Biochemist: The target is ribosomal protein S18 acetylase RimI from Cognatishimia: MILQIRPAVASDVDETRDILTASQGHQPWLSRLRFWQSTRSYCDMMVRRGWVKVAVNSGHILGFLARDQQYIHALYVARDNRGQHIGHHLLRDAQMQEVALELCTAQSNAGAQRFYLREGFREIARSSGWQNDRQEPDIRYRWERGAL

The starting antibody Fv is: VH: EVKLHQSGAELVNPGASVKISCKAPGYTFTSYAIEWVKQRPGHGLEWIGEINPGAGYTNYNEKFKDKATFTADTSSNTAYMQLSSLTSDDSAVYYCAKDSRMYWGQGTTVTVSS VL: DIELTQSPSSMYASLGERVTITCKASQDIYFFENWFQQKPGKSPKTLIYHTSLLADGVPSRFSGSGSGQDYSLIISSLEFEDMGIYYCLQMFKDPSTFGGGTKLELK

Backbone model:
């Protein structure tokens, strides 16, 4: 498989929106989408700001990661491409460019928790979630380059 | 290292145009947006808009859409903002910034003579 | 447009003092909130992004917190070079907007 990771451009917004829409609301970052005007406008904003890297094979986007510096806003993989390590490659690309990364995910999302722990993140905080848009408990994860 | 360097101060006549440059070395210029911000004494900071040279976007604050025009030259890693039909209200310090306004240029003072 | 109200608008503080500056948004901004410092005659310098993340090269005496509509910048032990004007910024909704500033002066 020839996987290319590159910055997103305007023509990628619709595929990025489709991946995000298909992912269902099991990730904590999705709860913040219901207060954005639309899923497309949220993806458009992230691409405009230069936050988005896409993983591409044969002209198709298989997944994307959006981050502002050290904070990861979104990481999604197309359903038909799960098990191909696309999430790992996207996250590795970010880890090569930053000395630390942080994100939040729901305490109810065991799959995301297992993924980030496997990728070298550690829990640094929990919250009851009363102030987030879903009012669900969340977990803040941090990765640091070279940490024991 | 990211260091944004802007063009020098401008003294201009009312009704004229001015073009401010923002040279942005030290990172992949086409991967990130450049933001433009206006600061006037007593009026604080105002977001003018943004250009992402690689993503093919410009996005303007509605307040400035008829005042400002953004361009970029990827061969010189330079973003530009042109201000048109200048009035005294356009006298201000203008900043470029990168990465969620993490890195700021030194500012360009524009003075519109009376 | 989302309005940001900073408090206080100005203050005097002593070296070594703990300083807290607040920023209240007119609606929830969901952690899309930054803090900047500007010294007289200088360009702004980003201190905090995404509510609580320290910008590169910023001393650890600076910290940020908040959620929803209510955000704070904290200087744990004020130093001489911390004099200037502090601004909050929201990036949740276009147009991005800035607070009115807090002028911090040393006694």
């Amino acid at each position: 498989m020839i996987l290319q990771i590159r910055p997103a451009v305007a023509s990628d917004v619709d595929e990025t929106r489709d991946i995000l829409t298909a992912s269902q609301g099991h990730q904590p970052w999705l709860s913040r989408l219901r207060f954005w005007q639309s899923t497309r406008s949220y993806c458009d904003m992230m691409v405009r700001r230069g936050w988005v890297k896409v993983a591409v094979n044969s002209g198709h986007i298989l997944g994307f990661l959006a981050r502002d510096q050290q904070y990861i806003h979104a990481l999604y993989v197309a359903r038909d491409n799960r098990g191909q390590h696309i999430g790992h490659h996207l996250l590795r690309d970010a880890q090569m460019q930053e000395v630390a990364l942080e994100l939040c995910t729901a305490q109810s999302n065991a799959g995301a928790q297992r993924f980030y722990l496997r990728e070298g993140f550690r829990e640094i905080a929990r919250s009851s979630g009363w102030q987030n848009d879903r009012q669900e408990p969340d977990i803040r994860y941090r990765w640091e380059r070279g940490a024991l | 290292e990211v260091k944004l360097h802007q063009s020098g101060a401008e003294l201009v006549n009312p009704g004229a145009s001015v073009k401010i440059s923002c040279k942005a070395p030290g990172y992949t210029f086409t991967s990130y947006a450049i933001e433009w911000v206006k600061q006037r004494p007593g009026h604080g900071l105002e977001w003018i808009g943004e250009i992402n040279p690689g993503a093919g976007y410009t996005n303007y604050n509605e307040k400035f859409k008829d005042k400002a025009t953004f361009t970029a030259d990827t061969s010189s890693n330079t973003a530009y903002m042109q201000l048109s039909s200048l009035t005294s209200d356009d006298s201000a310090v203008y900043y470029c910034a990168k990465d969620s306004r993490m890195y700021w240029g030194q500012g360009t003072t524009v003075t519109v003579s009376s | 447009d989302i309005e940001l109200t900073q408090s206080p608008s100005s203050m005097y503080a002593s070296l070594g003092e703990r300083v807290t500056i607040t920023c209240k948004a007119s609606q929830d901004i969901y952690f899309f909130e930054n803090w900047f410092q500007q010294k007289p005659g200088k360009s702004p310098k980003t201190l905090i992004y995404h509510t609580s993340l320290l910008a590169d090269g910023v001393p650890s005496r600076f910290s940020g917190s908040g959620s929803g509509q209510d955000y704070s910048l904290i200087i744990s032990s004020l130093e001489f070079e911390d004099m200037g004007i502090y601004y909050c910024l929201q990036m949740f909704k276009d147009p991005s907007t800035f607070g009115g500033g807090t002028k911090l002066e040393l006694k």

All structures and binding effects here are computed, not measured.

Numbering sequentially along each chain, what does light L53P do?

Structural biologist: Predicted binding is much weaker. Light Leu53 in CDR-L2 rests against target Tyr71 and Glu102, and with proline the antibody cannot be placed reliably. Proline may distort the loop, so leucine stays.

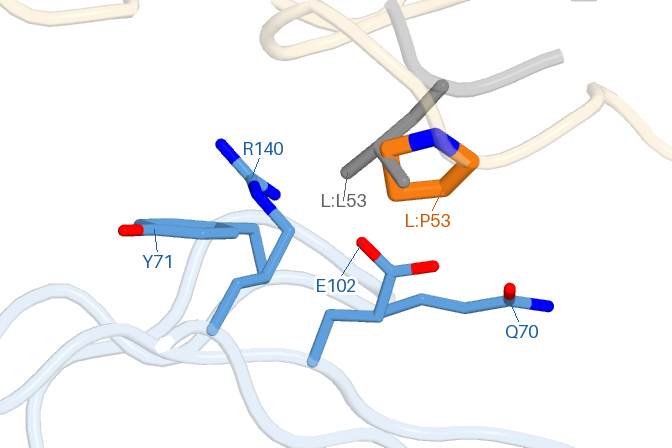
Light L53P, with the old side chain gray, the new one orange, and target Gln70, Tyr71, Glu102 and Arg140 blue. Throughout, dashed lines are the polar contacts of just the one model drawn; the text counts only contacts that most of the models share.

Biochemist: What about heavy N59Q?

Structural biologist: Predicted affinity is higher, and the mutation is kept. Both amides lie against target Arg48 from CDR-H2, and heavy Glu50 now presses against that arginine too. The longer glutamine may improve the fit around it.

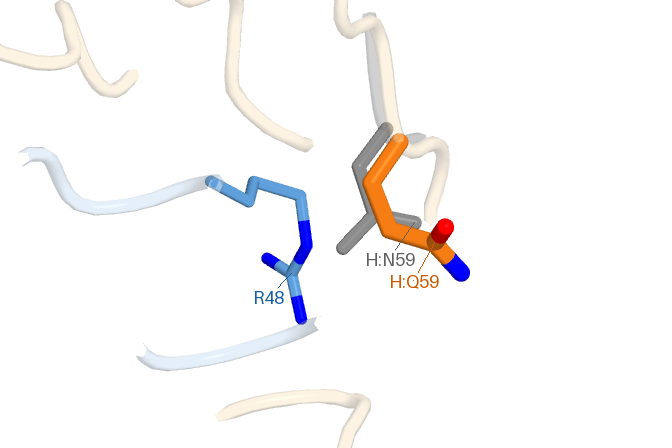
Heavy N59Q beside target Arg48.

Biochemist: And heavy S31G with light L53I?

Structural biologist: Predicted binding is far weaker than for the best design so far, so neither is kept. Heavy position 31 in CDR-H1 only grazes the target either way. Light Ile53 retains target Tyr71 but loses Glu102. Its branching near the backbone may fit poorly, though the glycine could also contribute.

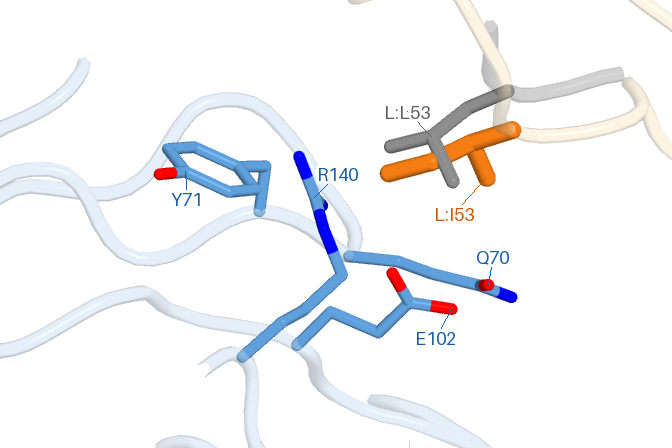
Light L53I with target Gln70, Tyr71, Glu102 and Arg140.

Biochemist: How does heavy A55D with light L53R fare?

Structural biologist: This variant has much lower predicted affinity and is dropped. Heavy Ala55 makes a backbone hydrogen bond with target Ala10, while light Leu53 covers target Tyr71. Charges may suit these nonpolar neighbours badly, but there is no dependable model of the new contacts.

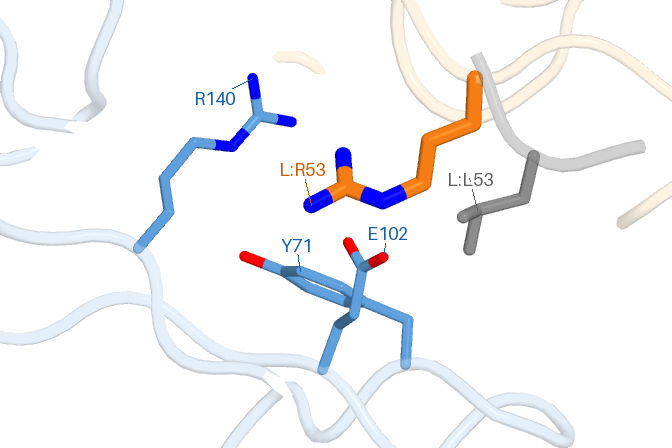
Light L53R with target Tyr71, Glu102 and Arg140.

Biochemist: What happens with heavy A33Q, heavy R101T and light M91K?

Structural biologist: Predicted binding weakens sharply, and all three are discarded. Beforehand, heavy Ala33 and light Met91 contact target Arg49, and heavy Arg101 hydrogen-bonds to target Gln69. Glutamine could crowd Arg49 and lysine repel it, but the variant's placement is uncertain.

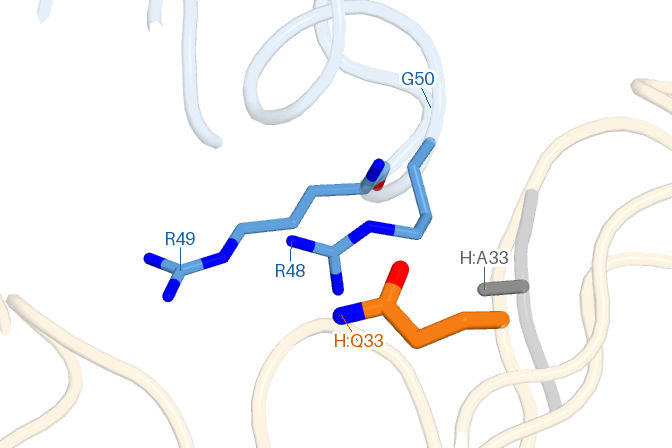
Heavy A33Q with target Arg48, Arg49 and Gly50.

Biochemist: And heavy D99G plus light H50R?

Structural biologist: Predicted affinity is far lower, so neither stays. Heavy Asp99 only brushes target Arg49, whereas light His50 sits against target Tyr71. No convincing complex emerges after the change. Losing that ring contact or loosening CDR-H3 with glycine might be responsible.

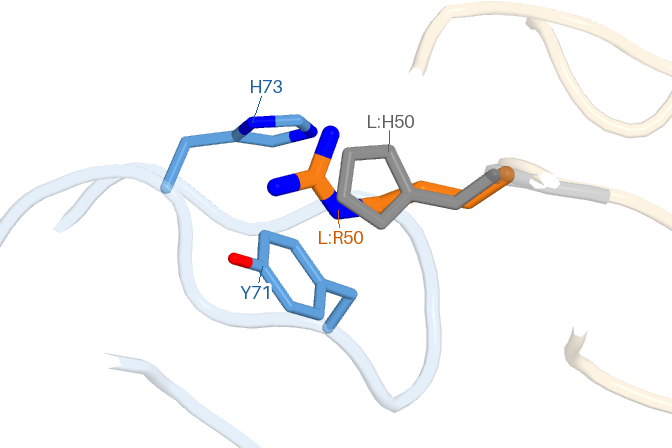
Light H50R, laid onto the earlier design's pose, with target Tyr71 and His73.

Biochemist: What about heavy Y57L with light K93R?

Structural biologist: Predicted binding is stronger, making this the best design so far. Heavy Leu57 keeps the tyrosine's contacts with target Ala10, Val47 and Arg48 but gives up its hydrogen bond to Asp44. In CDR-L3, light Lys93 has no consistent partner, while arginine reaches target Phe35 and hydrogen-bonds to its backbone. Either mutation could supply the gain.

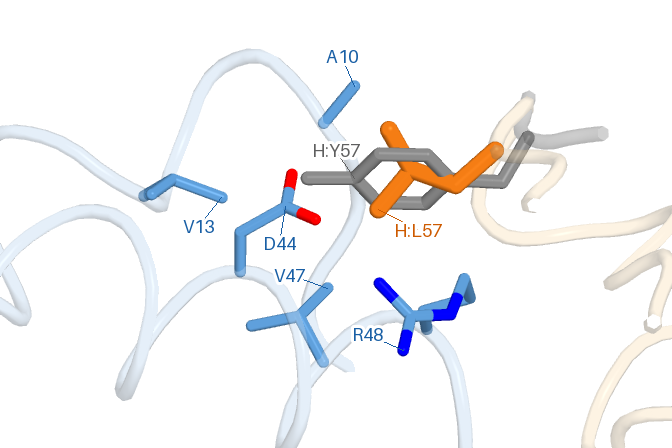
Heavy Y57L with target Ala10, Val13, Asp44, Val47 and Arg48.

Biochemist: How about light D28L and S52E?

Structural biologist: Predicted affinity rises, and both carry forward. Light Ser52 scarcely reaches target Arg140, but glutamate forms a salt bridge with it, despite lying near the like-charged target Glu102. Light Leu28 has no stable contact, though replacing aspartate may ease repulsion from target Asp133.

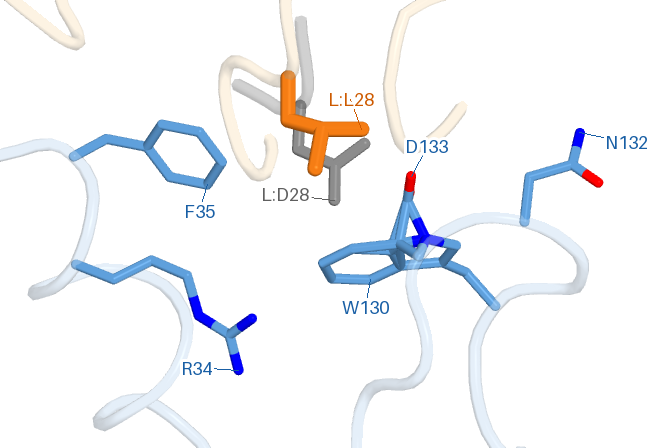
Light D28L with target Arg34, Phe35, Trp130, Asn132 and Asp133.

Biochemist: What do heavy A55L and light H50Y do?

Structural biologist: They make predicted binding much weaker and are set aside. The antibody sits differently: heavy residue 55 loses its backbone bond to target Ala10 and only skims Gln135 and Pro137, while light residue 50 leaves target Tyr71 for Arg32, Phe35 and Trp36. The original arrangement may lack room for one or both larger side chains.

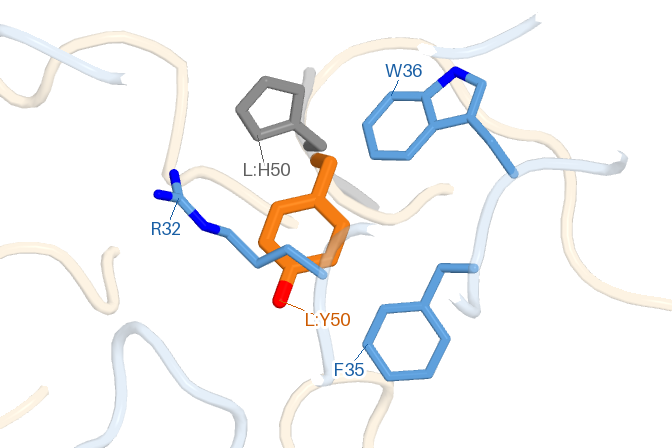
Light H50Y, with the old binder laid onto the new pose, beside target Arg32, Phe35 and Trp36.

Biochemist: And heavy R101P alone?

Structural biologist: Predicted affinity falls steeply, so arginine remains. Neither residue holds a consistent target contact in this comparison, so direct contacts do not explain it. The binding orientation changes, perhaps because proline reshapes CDR-H3.

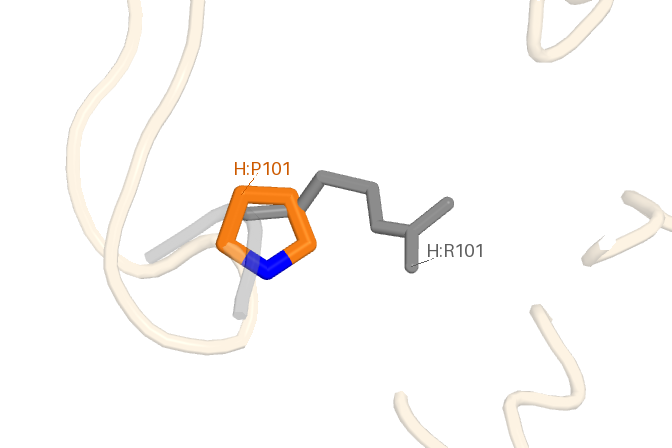
Heavy R101P, with the old binder laid onto the new pose and no target residue close enough to draw.

Biochemist: What about light Y30P with the reversion R93K?

Structural biologist: Predicted binding is weaker, and the pair is not kept. Light Tyr30 in CDR-L1 lies against target Arg32 and Phe35, whereas proline meets Asp133. Light Lys93 hydrogen-bonds to the backbone of target Phe35, which the arginine by now only grazes, so that bond is not unique to arginine. Elsewhere, contacts shift around target Arg49 and Gln69.

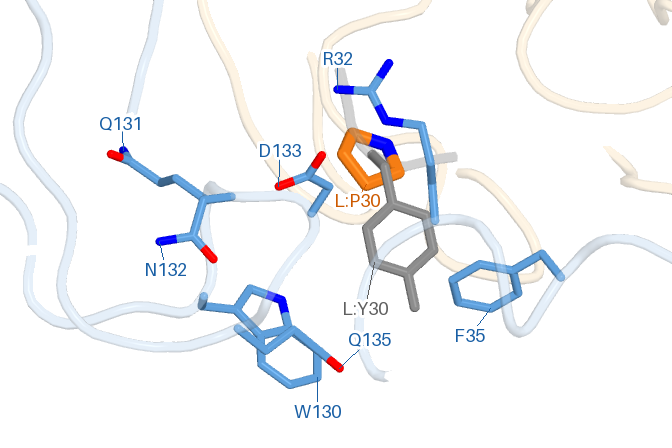
Light Y30P with target residues including Arg32, Phe35 and Asp133.

Biochemist: And light Y30P with the reversion L28D?

Structural biologist: Predicted affinity is again lower, leaving the best design so far unchanged. Light Asp28 gains only a glancing contact with target Gln135, and the proline again trades target Arg32 and Phe35 for Asp133. Proline is the shared suspect, though neither variant isolates it.

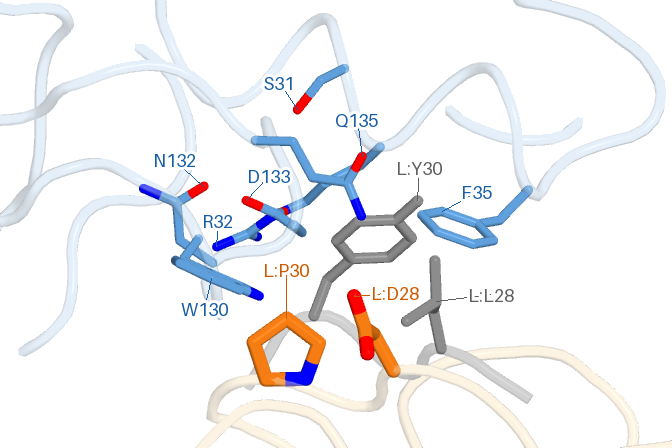
Light Y30P and L28D with target residues including Arg32, Phe35, Asp133 and Gln135.

Biochemist: What comes of heavy D99M with light Y30L and F31Q?

Structural biologist: Predicted binding strengthens, and all three are kept. Heavy Asp99 touches target Gln69 but lies close to Asp68; methionine has no regular partner and may simply remove that repulsion. Light Leu30 meets target Trp29 instead of Arg32 and Phe35, while light residue 31 makes no lasting contact either way. Light Leu28 now also reaches target Trp36. The credit cannot be divided among the mutations.

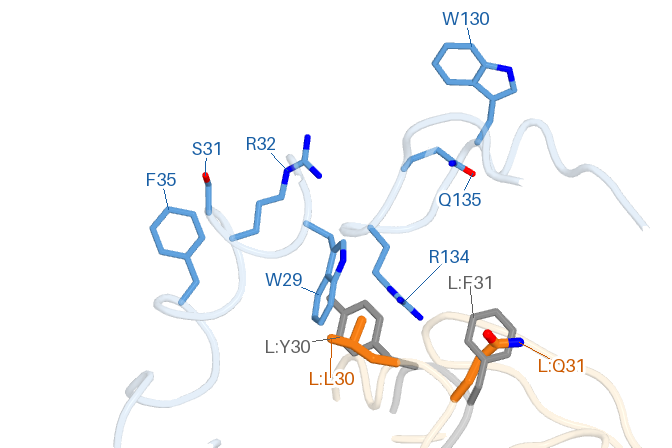
Light Y30L and F31Q with target residues including Trp29, Arg32 and Phe35.

Biochemist: How about heavy E50Y and L57I?

Structural biologist: Much lower predicted affinity rules this variant out. Heavy Glu50 forms salt bridges with target Arg48 and Arg49, and heavy Leu57 fits against target Ala10, Val47 and Arg48. The new contacts cannot be assigned with confidence. Losing the negative charge is a plausible cause, though isoleucine may contribute.

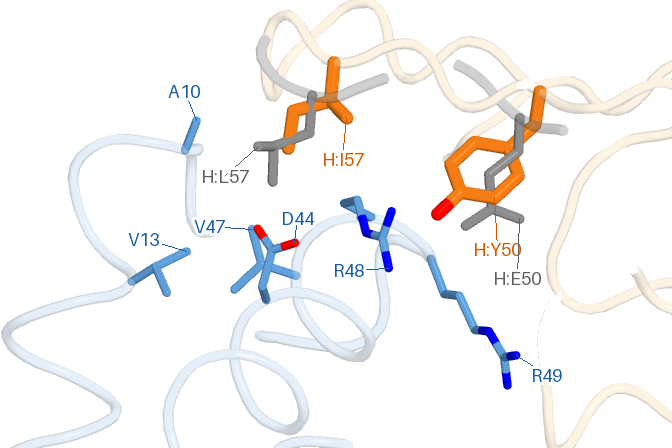
Heavy L57I and E50Y with target residues including Ala10, Val47, Arg48 and Arg49.

Biochemist: And light Y49M with H50G?

Structural biologist: Predicted binding is far weaker, and both are dropped. Light Tyr49, a framework residue, lies against target Asp68 and Gln69 and hydrogen-bonds to the Gln70 backbone; methionine merely brushes Gln69. Glycine loses the histidine's contacts with target Tyr71 and His73. Removing both rings probably leaves this patch poorly covered.

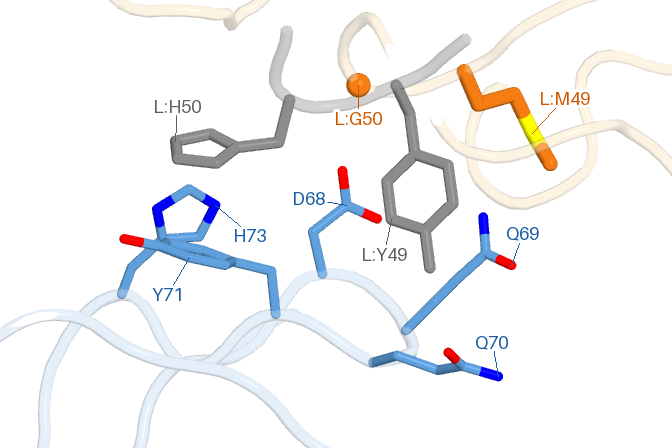
Light Y49M and H50G with target Asp68, Gln69, Gln70, Tyr71 and His73.

Biochemist: Which design is best overall?

Structural biologist: The one carrying heavy Y57L, N59Q and D99M with light D28L, Y30L, F31Q, S52E and K93R. Its predicted binding is far stronger than at the start, and its interface is modelled with confidence: VH: EVKLHQSGAELVNPGASVKISCKAPGYTFTSYAIEWVKQRPGHGLEWIGEINPGAGLTQYNEKFKDKATFTADTSSNTAYMQLSSLTSDDSAVYYCAKMSRMYWGQGTTVTVSS VL: DIELTQSPSSMYASLGERVTITCKASQLILQFENWFQQKPGKSPKTLIYHTELLADGVPSRFSGSGSGQDYSLIISSLEFEDMGIYYCLQMFRDPSTFGGGTKLELK

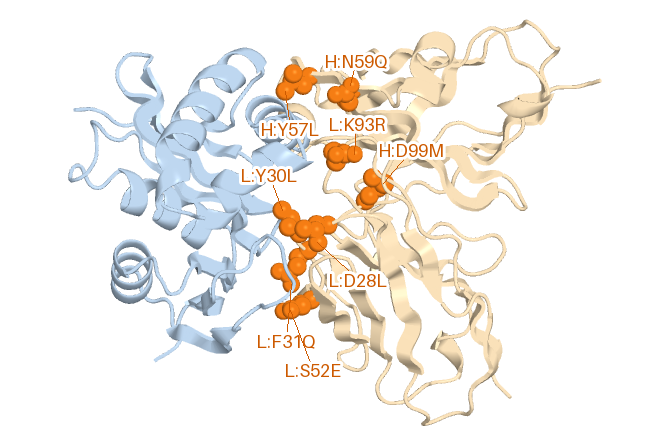
The final complex, with the target pale blue, the binder pale orange and side chains that differ from the start as orange spheres.

Biochemist: What does this target want from a binder?

Structural biologist: The predictions favor acidic partners for its arginines: heavy Glu50 for target Arg48 and Arg49, light Asp94 for Arg48, and light Glu52 for Arg140. Heavy Leu57 and Gln59 add packing around Arg48, light Met91 does so at Arg49, and the small heavy Ala55 bonds to the backbone of target Ala10.

They also favor rings at light 49 and 50 and leucine at light 53 against the target stretch from Asp68 to His73. Hydrophobic light Leu28, Leu30 and Phe92 cover target Trp29 and Trp36.

They disfavor proline at light 53 and heavy 101. On less certain evidence from combined mutations, they also argue against proline at light 30, larger residues at heavy 55, replacing light His50, and removing the charge of heavy Glu50.